# A nanobody at the helical face of KhpA

The starting design was a 126-residue nanobody modelled against a largely helical face of KhpA, a bacterial RNA-binding protein.

Target: MMEELVRHLVEPIVQHPEAVSIQTIEGEAAIMLELVVHPDDRERIADDKNKTLRSIRTILSAAAGRQAATLDLVEAHGHGAEE

Starting design: QVQLQESGGGLVQAGGSLRLSCAASGSIGSIALYGWYRQAPGKEREFVAGILHSGLTLYADSVKGRFTISRDNAKNTVYLQMNSLKPEDTAVYYCAVFQRIFDRGGGRIEGVYDYWGQGTQVTVSS

Residues are numbered sequentially along each chain, not by an antibody scheme. All structures and outcomes here were computed, not measured.

Of the nanobody's three binding loops, CDR1 touched target Ile59, CDR2 covered target Met1, Glu4, Leu5 and His8, and CDR3 reached across target Leu9, Ile13 and several residues from Arg44 to Ala62. In the framework, Tyr37 hydrogen-bonded to the backbone of target Ala62, and Phe47 met target Ala63.

Every mutation below was in the binder. Each mutant was made from and compared with the working design, the best so far.

## Leu52→Phe, Leu56→Phe and Ile109→Ser

Leu52 lay against target Leu5 and His8, Leu56 against target Glu4 and His8, and Ile109 against target Ile13 and Thr52. These mutations probably impaired binding severely. No reliable pose emerged, so new contacts could not be read. The rings may have crowded CDR2, while serine offered little nonpolar surface.

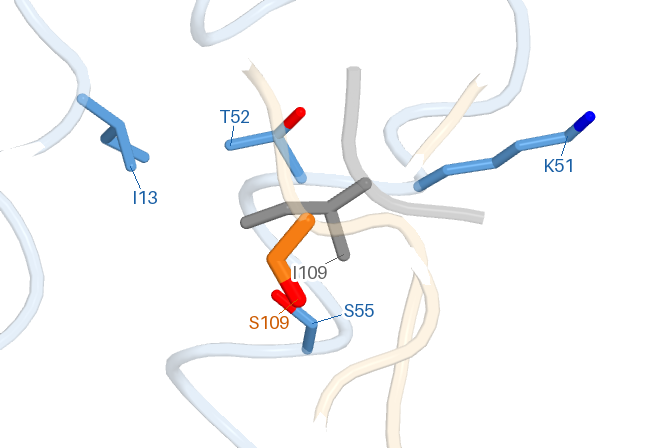
Ile109→Ser overlaid on the earlier pose near target Ile13 and Thr52, with the old side chain gray, the new one orange and target residues blue. Here and below, any dashes link polar atoms that lie close in one sampled model; the discussion ignores those that don't recur across predictions.

## Leu56→Ile, Leu58→Val and Phe98→Asp

Leu56 touched target Glu4 and His8, Leu58 covered target Met1 and Leu5, and Phe98 met target Ala62. The model indicated a much weaker interface and could not place the binder confidently. Putting a charge against alanine's methyl group was a plausible cost.

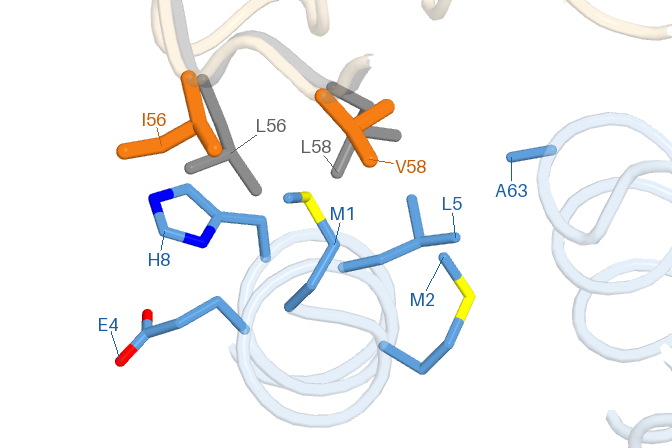
Leu58→Val and Leu56→Ile overlaid on the earlier pose beside target Met1, Glu4, Leu5 and His8.

## Ala32→Ile, Leu58→Phe and Ile109→Pro

Ala32 grazed target Leu9 and Ile59, Leu58 contacted target Met1 and Leu5, and Ile109 contacted target Ile13 and Thr52. Predicted binding fell sharply, leaving the pose uncertain. Proline restricts the backbone and lacks an amide hydrogen, so it may have distorted CDR3.

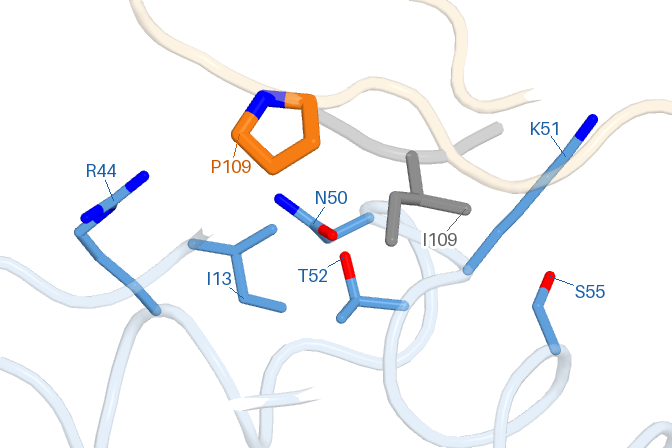
Ile109→Pro near target Ile13, Lys51, Thr52 and Ser55.

## Leu52→Phe, Leu58→Ser and Arg108→Trp

Both leucines touched target Leu5, and Arg108 lay against target Asp47. The computed consequence was a large loss in complex formation, with no dependable arrangement. Enlarging one leucine and making the other polar may have spoiled the fit around target Leu5.

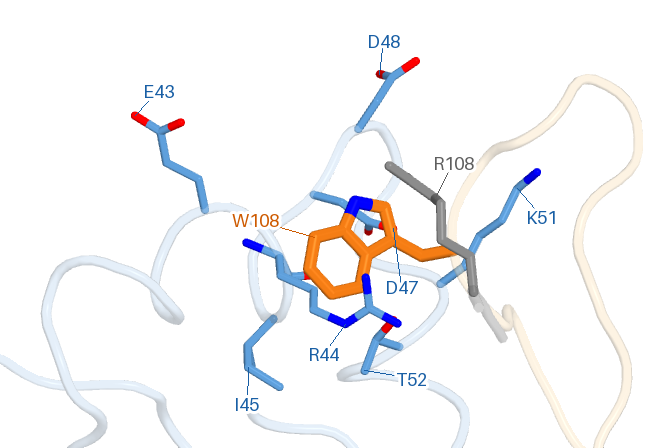
Arg108→Trp overlaid on the earlier pose near target Arg44, Asp47 and Asp48.

## Ala32→Met, Leu56→Asn and Arg100→Gly

Ala32 skimmed target Leu9 and Ile59, and Leu56 met target Glu4 and His8. Arg100 touched target Leu9 and hydrogen-bonded to its backbone. This combination lowered predicted affinity, and placement was unresolved. Asparagine may have packed poorly, and glycine may have loosened CDR3.

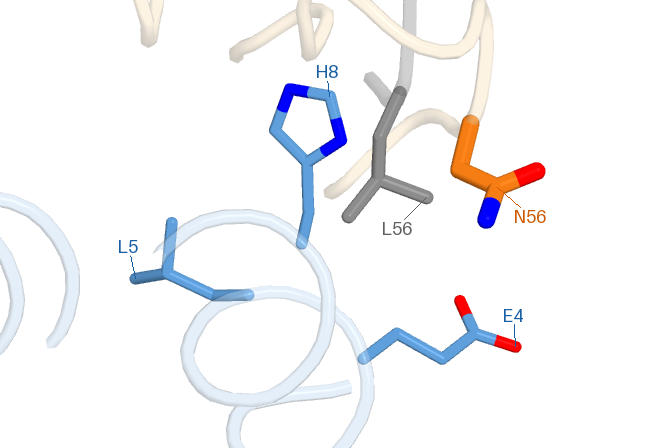
Leu56→Asn beside target Glu4, Leu5 and His8.

## Leu58→Asp and Arg100→Gly

Leu58 rested on target Met1 and Leu5, and Arg100 on target Leu9. The pair probably damaged binding badly, and no trustworthy pose was found. Aspartate would likely have shed water beside two nonpolar side chains with little in return.

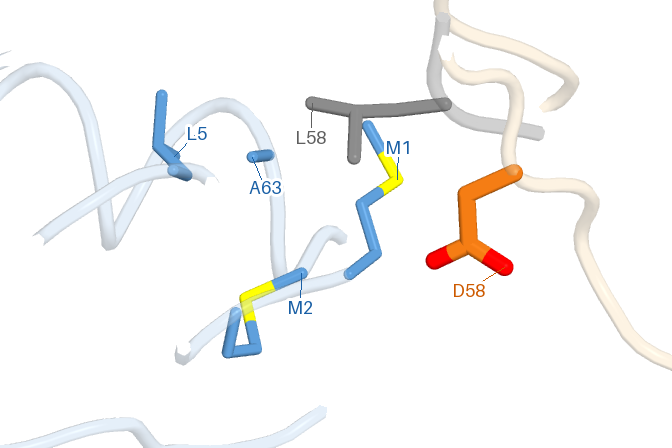
Leu58→Asp near target Met1, Met2, Leu5 and Ala63.

## Leu33→Ile, Gly107→Gln and Arg108→Phe

Leu33 touched target Ile59, the Gly107 backbone hydrogen-bonded to target Arg44, and Arg108 met target Asp47. According to the model, the interface weakened greatly and lacked a settled geometry. The loop may have needed a backbone shape at 107 that glycine adopts most easily.

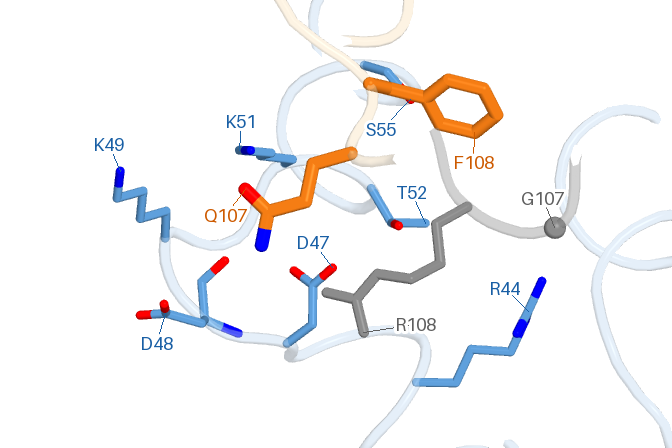
Arg108→Phe and Gly107→Gln overlaid on the earlier pose near target Arg44, Asp47 and Asp48.

## Leu52→Trp, Ser54→Glu and Leu58→Ser

Leu52 and Ser54 both contacted target His8, while Leu52 and Leu58 shared target Leu5. Binding was predicted to be far weaker, without a credible pose. As with phenylalanine, a ring at 52 may have been too bulky.

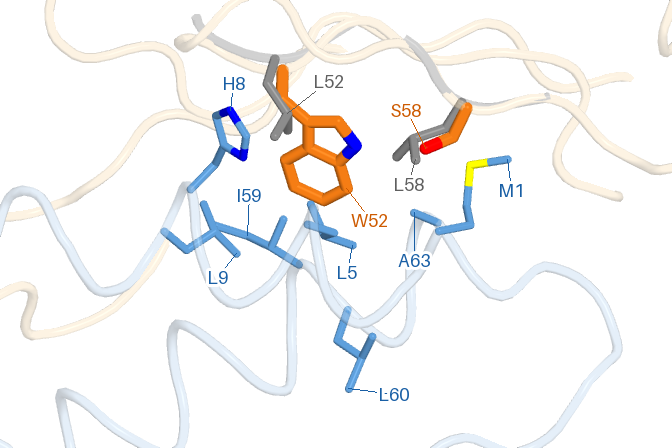
Leu52→Trp and Leu58→Ser overlaid on the earlier pose near target Met1, Leu5, His8 and Leu9.

## Phe98→Tyr, Gly105→Arg and Arg108→Leu

Phe98 lay against target Ala62, Gly105 had no lasting contact, and Arg108 met target Asp47. The computed result was a gain in complex formation, and this mutant became the working design.

Tyr98 touched target Thr58 as well as Ala62, Leu108 lay against target Arg44 and Asp48, and Ser54 gained a hydrogen bond to target His8. Arg105 made no persistent contact. Tyrosine's extra reach and leucine's fit against the arginine may have helped, but neither was tested alone.

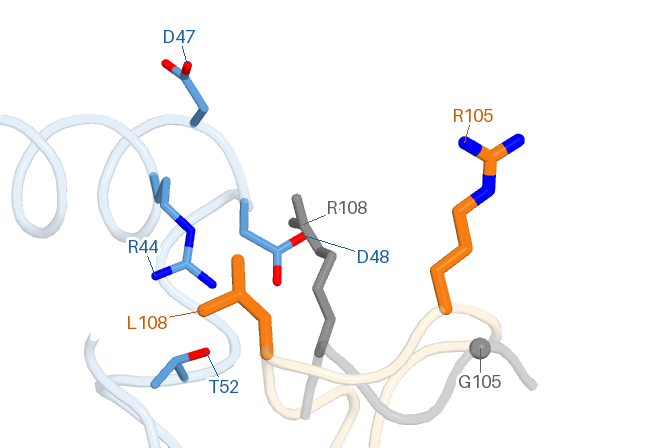
Arg108→Leu and Gly105→Arg with target Arg44, Asp47, Asp48 and Thr52.

## Ser54→Arg, Tyr98→Glu and Phe102→Leu

Ser54 hydrogen-bonded to target His8, Tyr98 covered target Thr58 and Ala62, and Phe102 brushed target Ile13. Expected affinity dropped steeply, and the pose became unreliable. As with aspartate earlier, an acid at 98 probably substituted poorly for a ring.

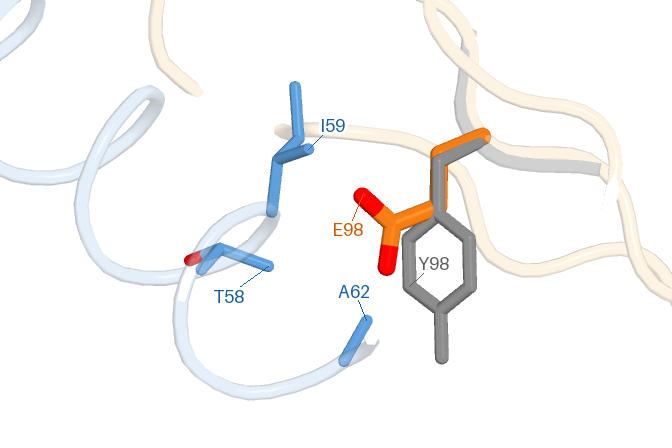
Tyr98→Glu overlaid on the earlier pose beside target Thr58, Ile59 and Ala62.

## Leu56→His and Val112→Glu

Leu56 now touched target Glu4, Leu5 and His8, while Val112 sat against target Ser55, Thr58 and Ile59. These mutations probably cost much of the binding, and the model could not settle on a placement. Both put polar groups where aliphatic packing seemed useful.

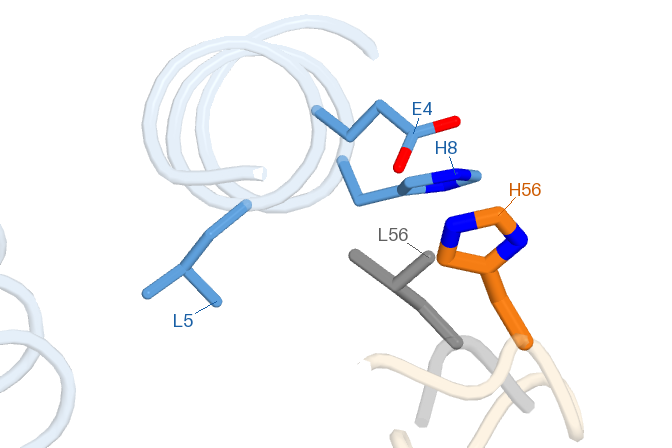
Leu56→His beside target Glu4, Leu5 and His8.

## Leu33→His, Gly107→Tyr and Leu108→Glu

Leu33 met target Ile59, Gly107 now only grazed target Ile13, and Leu108 touched target Arg44 and Asp48. The modelled interface was far weaker, with no clear pose. Histidine may have suited the nonpolar target Ile59 poorly, and target Asp48 may have repelled glutamate.

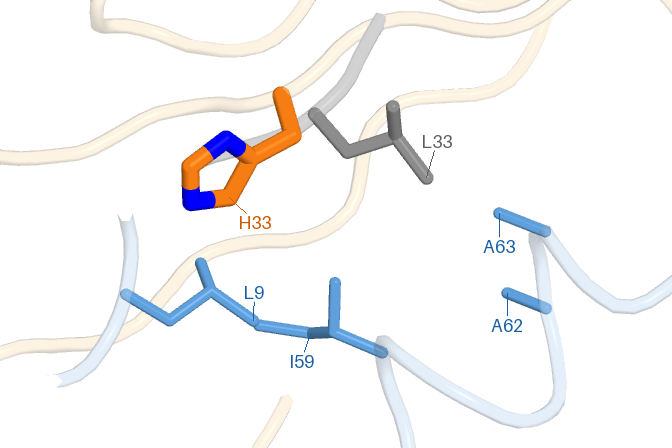
Leu33→His overlaid on the earlier pose near target Leu9, Ile59, Ala62 and Ala63.

## Leu56→Thr and Tyr98→Ala

Leu56 covered target Glu4, Leu5 and His8, and Tyr98 covered target Thr58 and Ala62. Predicted binding weakened greatly, leaving the binder's position in doubt. Both replacements were smaller and probably left target surface uncovered.

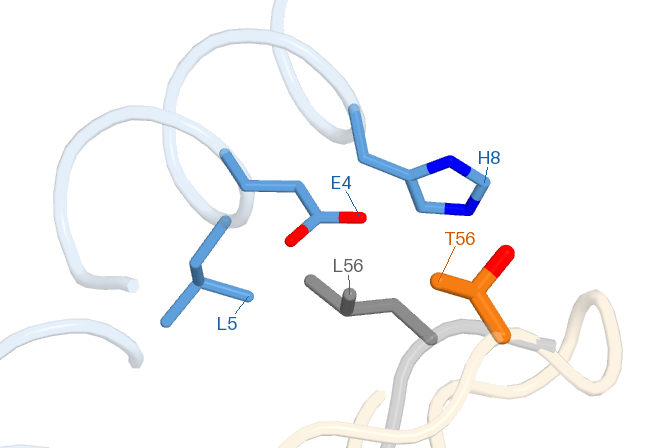
Leu56→Thr beside target Glu4, Leu5 and His8.

## Leu56→Gln and Leu58→Ile

Both leucines contacted target Leu5, with Leu56 also reaching target Glu4 and His8. The calculation showed a heavy loss in complex formation and no convincing pose. Glutamine's polarity or isoleucine's different branching could have disturbed the shared packing.

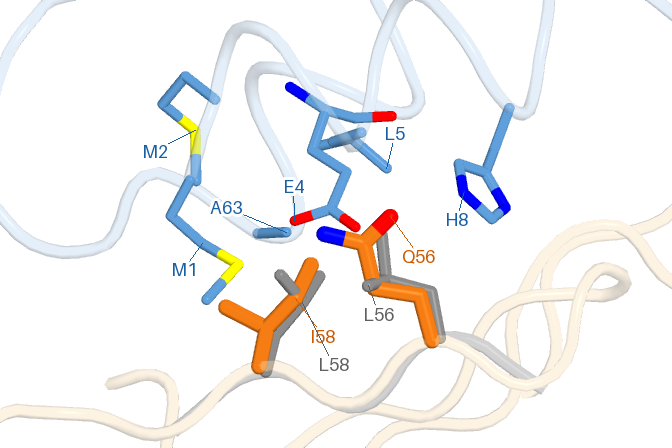
Leu56→Gln and Leu58→Ile overlaid on the earlier pose near target Met1, Glu4, Leu5 and His8.

## Leu56→Lys, Glu110→Ala and Val112→Asn

Leu56 touched target Glu4, Leu5 and His8. Glu110 formed a salt bridge with target Lys51 but lay near the like-charged target Asp48, and Val112 met target Ser55, Thr58 and Ile59. Predicted affinity fell far, and the pose was undetermined. Any relief of repulsion was probably outweighed by losing the bridge and two nonpolar side chains.

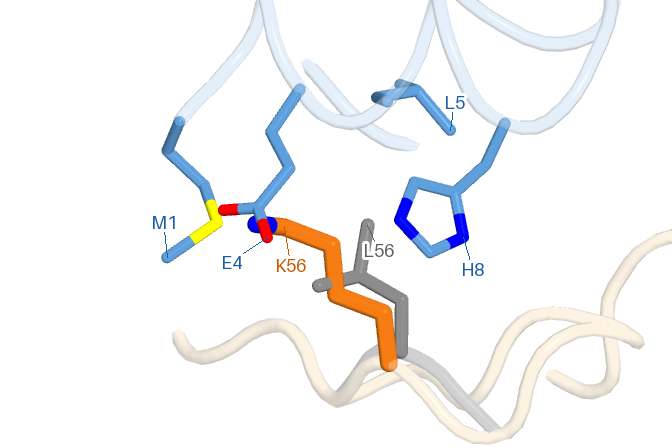
Leu56→Lys overlaid on the earlier pose beside target Glu4, Leu5 and His8.

## Gly107→Pro, Leu108→Ala and Val112→Ile

Gly107 skimmed target Ile13, Leu108 met target Arg44 and Asp48, and Val112 met target Ser55, Thr58 and Ile59. Binding probably suffered greatly, and no firm placement emerged. Proline may have reshaped the loop while alanine gave up packing, so the modest change at 112 could not be judged separately.

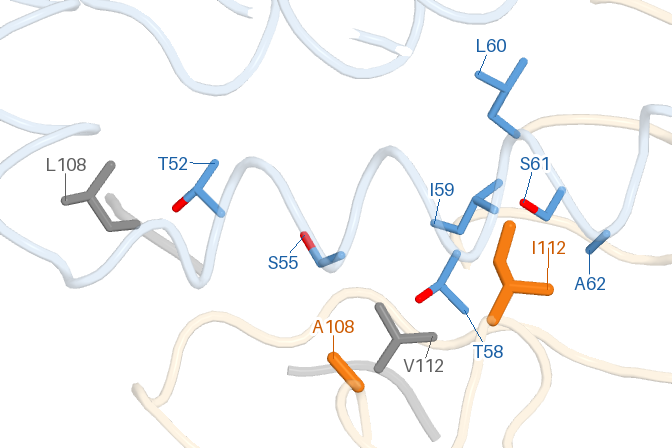
Val112→Ile and Leu108→Ala overlaid on the earlier pose near target Thr52, Ser55, Thr58 and Ile59.

## Leu52→Val and Tyr113→Asp

Leu52 lay against target Leu5 and His8, whereas Tyr113 had no consistent contact. The model indicated a stronger interface, and both mutations entered the working design.

Val52 touched only target Leu5. Neighboring His53 now hydrogen-bonded to the backbone of target His8 and contacted target Leu9. Ala32 gained packing against target Ile59, while Arg100 lost it. The smaller valine may have let CDR2 settle closer. Asp113 made no steady contact, so any contribution from it was unexplained.

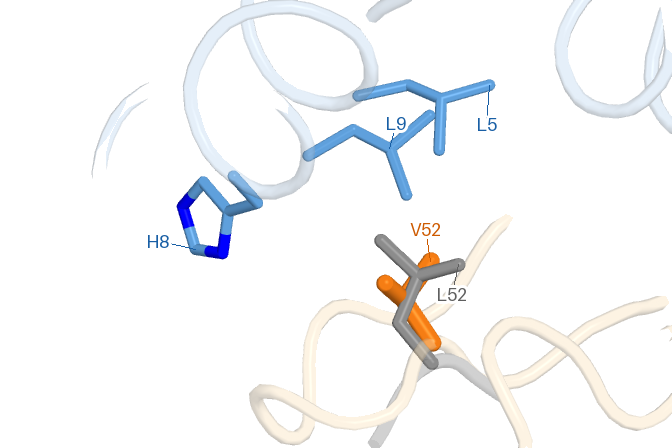
Leu52→Val beside target Leu5, His8 and Leu9.

## Ser54→Gly, Leu108→Ser and Ile109→Ser

Ser54 hydrogen-bonded to target His8, and Leu108 touched target Arg44. Ile109 lay against target Ile13 and Ser55, its backbone hydrogen-bonding to target Thr52. Computed binding was much weaker, with no secure pose. Removing a hydroxyl and two nonpolar side chains probably weakened the hold of both loops.

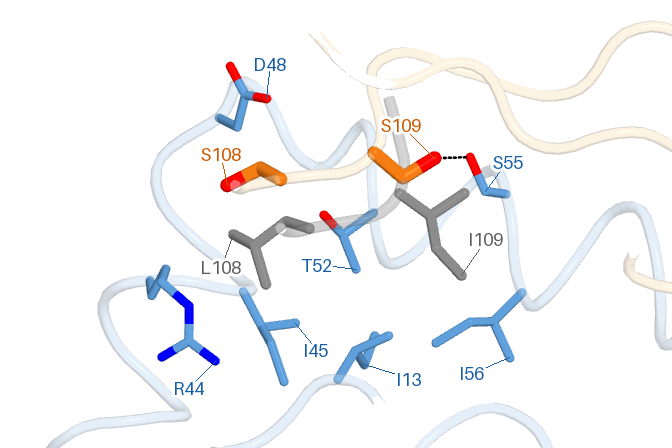
Ile109→Ser and Leu108→Ser near target Ile13, Arg44, Thr52 and Ser55.

## Ser54→Asp, Arg100→Val and Gly106→Thr

Ser54 hydrogen-bonded to target His8, Arg100 now only brushed target Ile59, and Gly106 grazed target Arg44. The predicted effect was a gain in complex formation, and all three mutations were kept.

Asp54 retained the hydrogen bond and packing with target His8, Val100 still only brushed target Ile59, and Thr106 had no lasting contact. Elsewhere, Ile31 gained contact with target Pro12, Phe102 with target Ile13, and Ile109 with target Thr52. The recently gained Ala32 and His53 contacts disappeared. Aspartate may have suited the histidine at a reach that the longer glutamate did not, and valine and threonine may have steadied CDR3, but their effects were not separated.

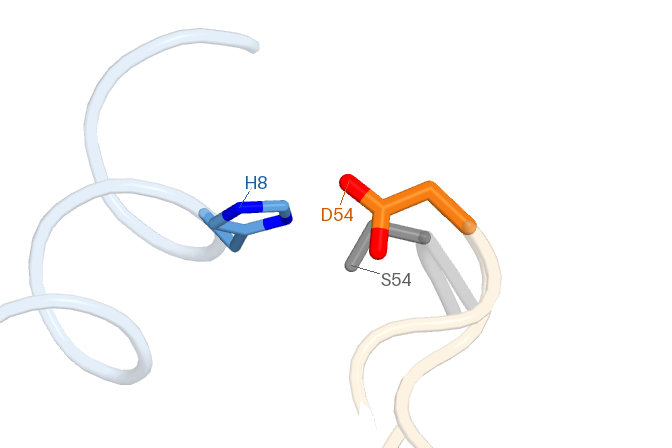
Ser54→Asp beside target His8.

## The resulting design

That mutant was the best overall, with a confidently modelled interface and far stronger predicted binding than the start. It carried Leu52→Val, Ser54→Asp, Phe98→Tyr, Arg100→Val, Gly105→Arg, Gly106→Thr, Arg108→Leu and Tyr113→Asp.

Final design: QVQLQESGGGLVQAGGSLRLSCAASGSIGSIALYGWYRQAPGKEREFVAGIVHDGLTLYADSVKGRFTISRDNAKNTVYLQMNSLKPEDTAVYYCAVYQVIFDRRTGLIEGVDDYWGQGTQVTVSS

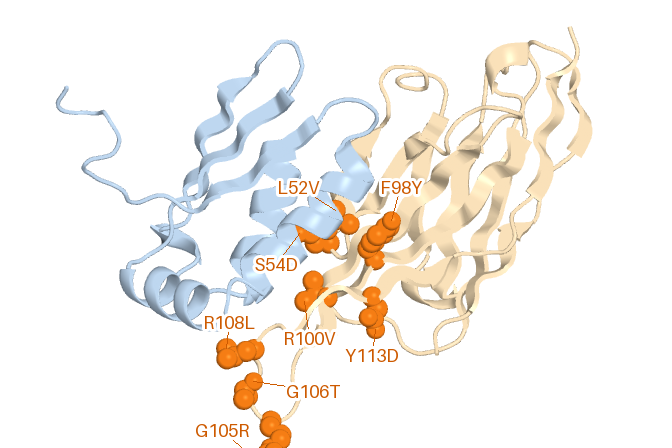
The whole final complex, with the target pale blue, the binder pale orange and side chains that differ from the start as orange spheres.

## What KhpA wants from a binder

The predictions favored mostly nonpolar packing with a few polar contacts, though every mutant combined changes, so single-position preferences remain inferences.

Over target Met1, Glu4, Leu5 and His8, they favored binder Leu56 and Leu58; every mutant replacing either fared worse. Nearby, they favored a small aliphatic residue at binder position 52 and a short hydrogen-bonding one, such as aspartate, at 54 facing target His8.

Along target Ser55 to Ala63, the favored binder residues were Leu33, Val112 and an aromatic Tyr98, supported by framework Tyr37 and Phe47. Binder Ile31, Phe102 and Ile109 covered target Pro12, Ile13 and Thr52, Leu108 met target Arg44, and framework Glu46 formed a salt bridge with target Arg66.

In the binder, the predictions argued against rings at 52 or 108, acids or alanine at 98, glycine at 100, replacing Gly107, serine or proline at 109, and polar substitutes at 33, 56, 58 or 112.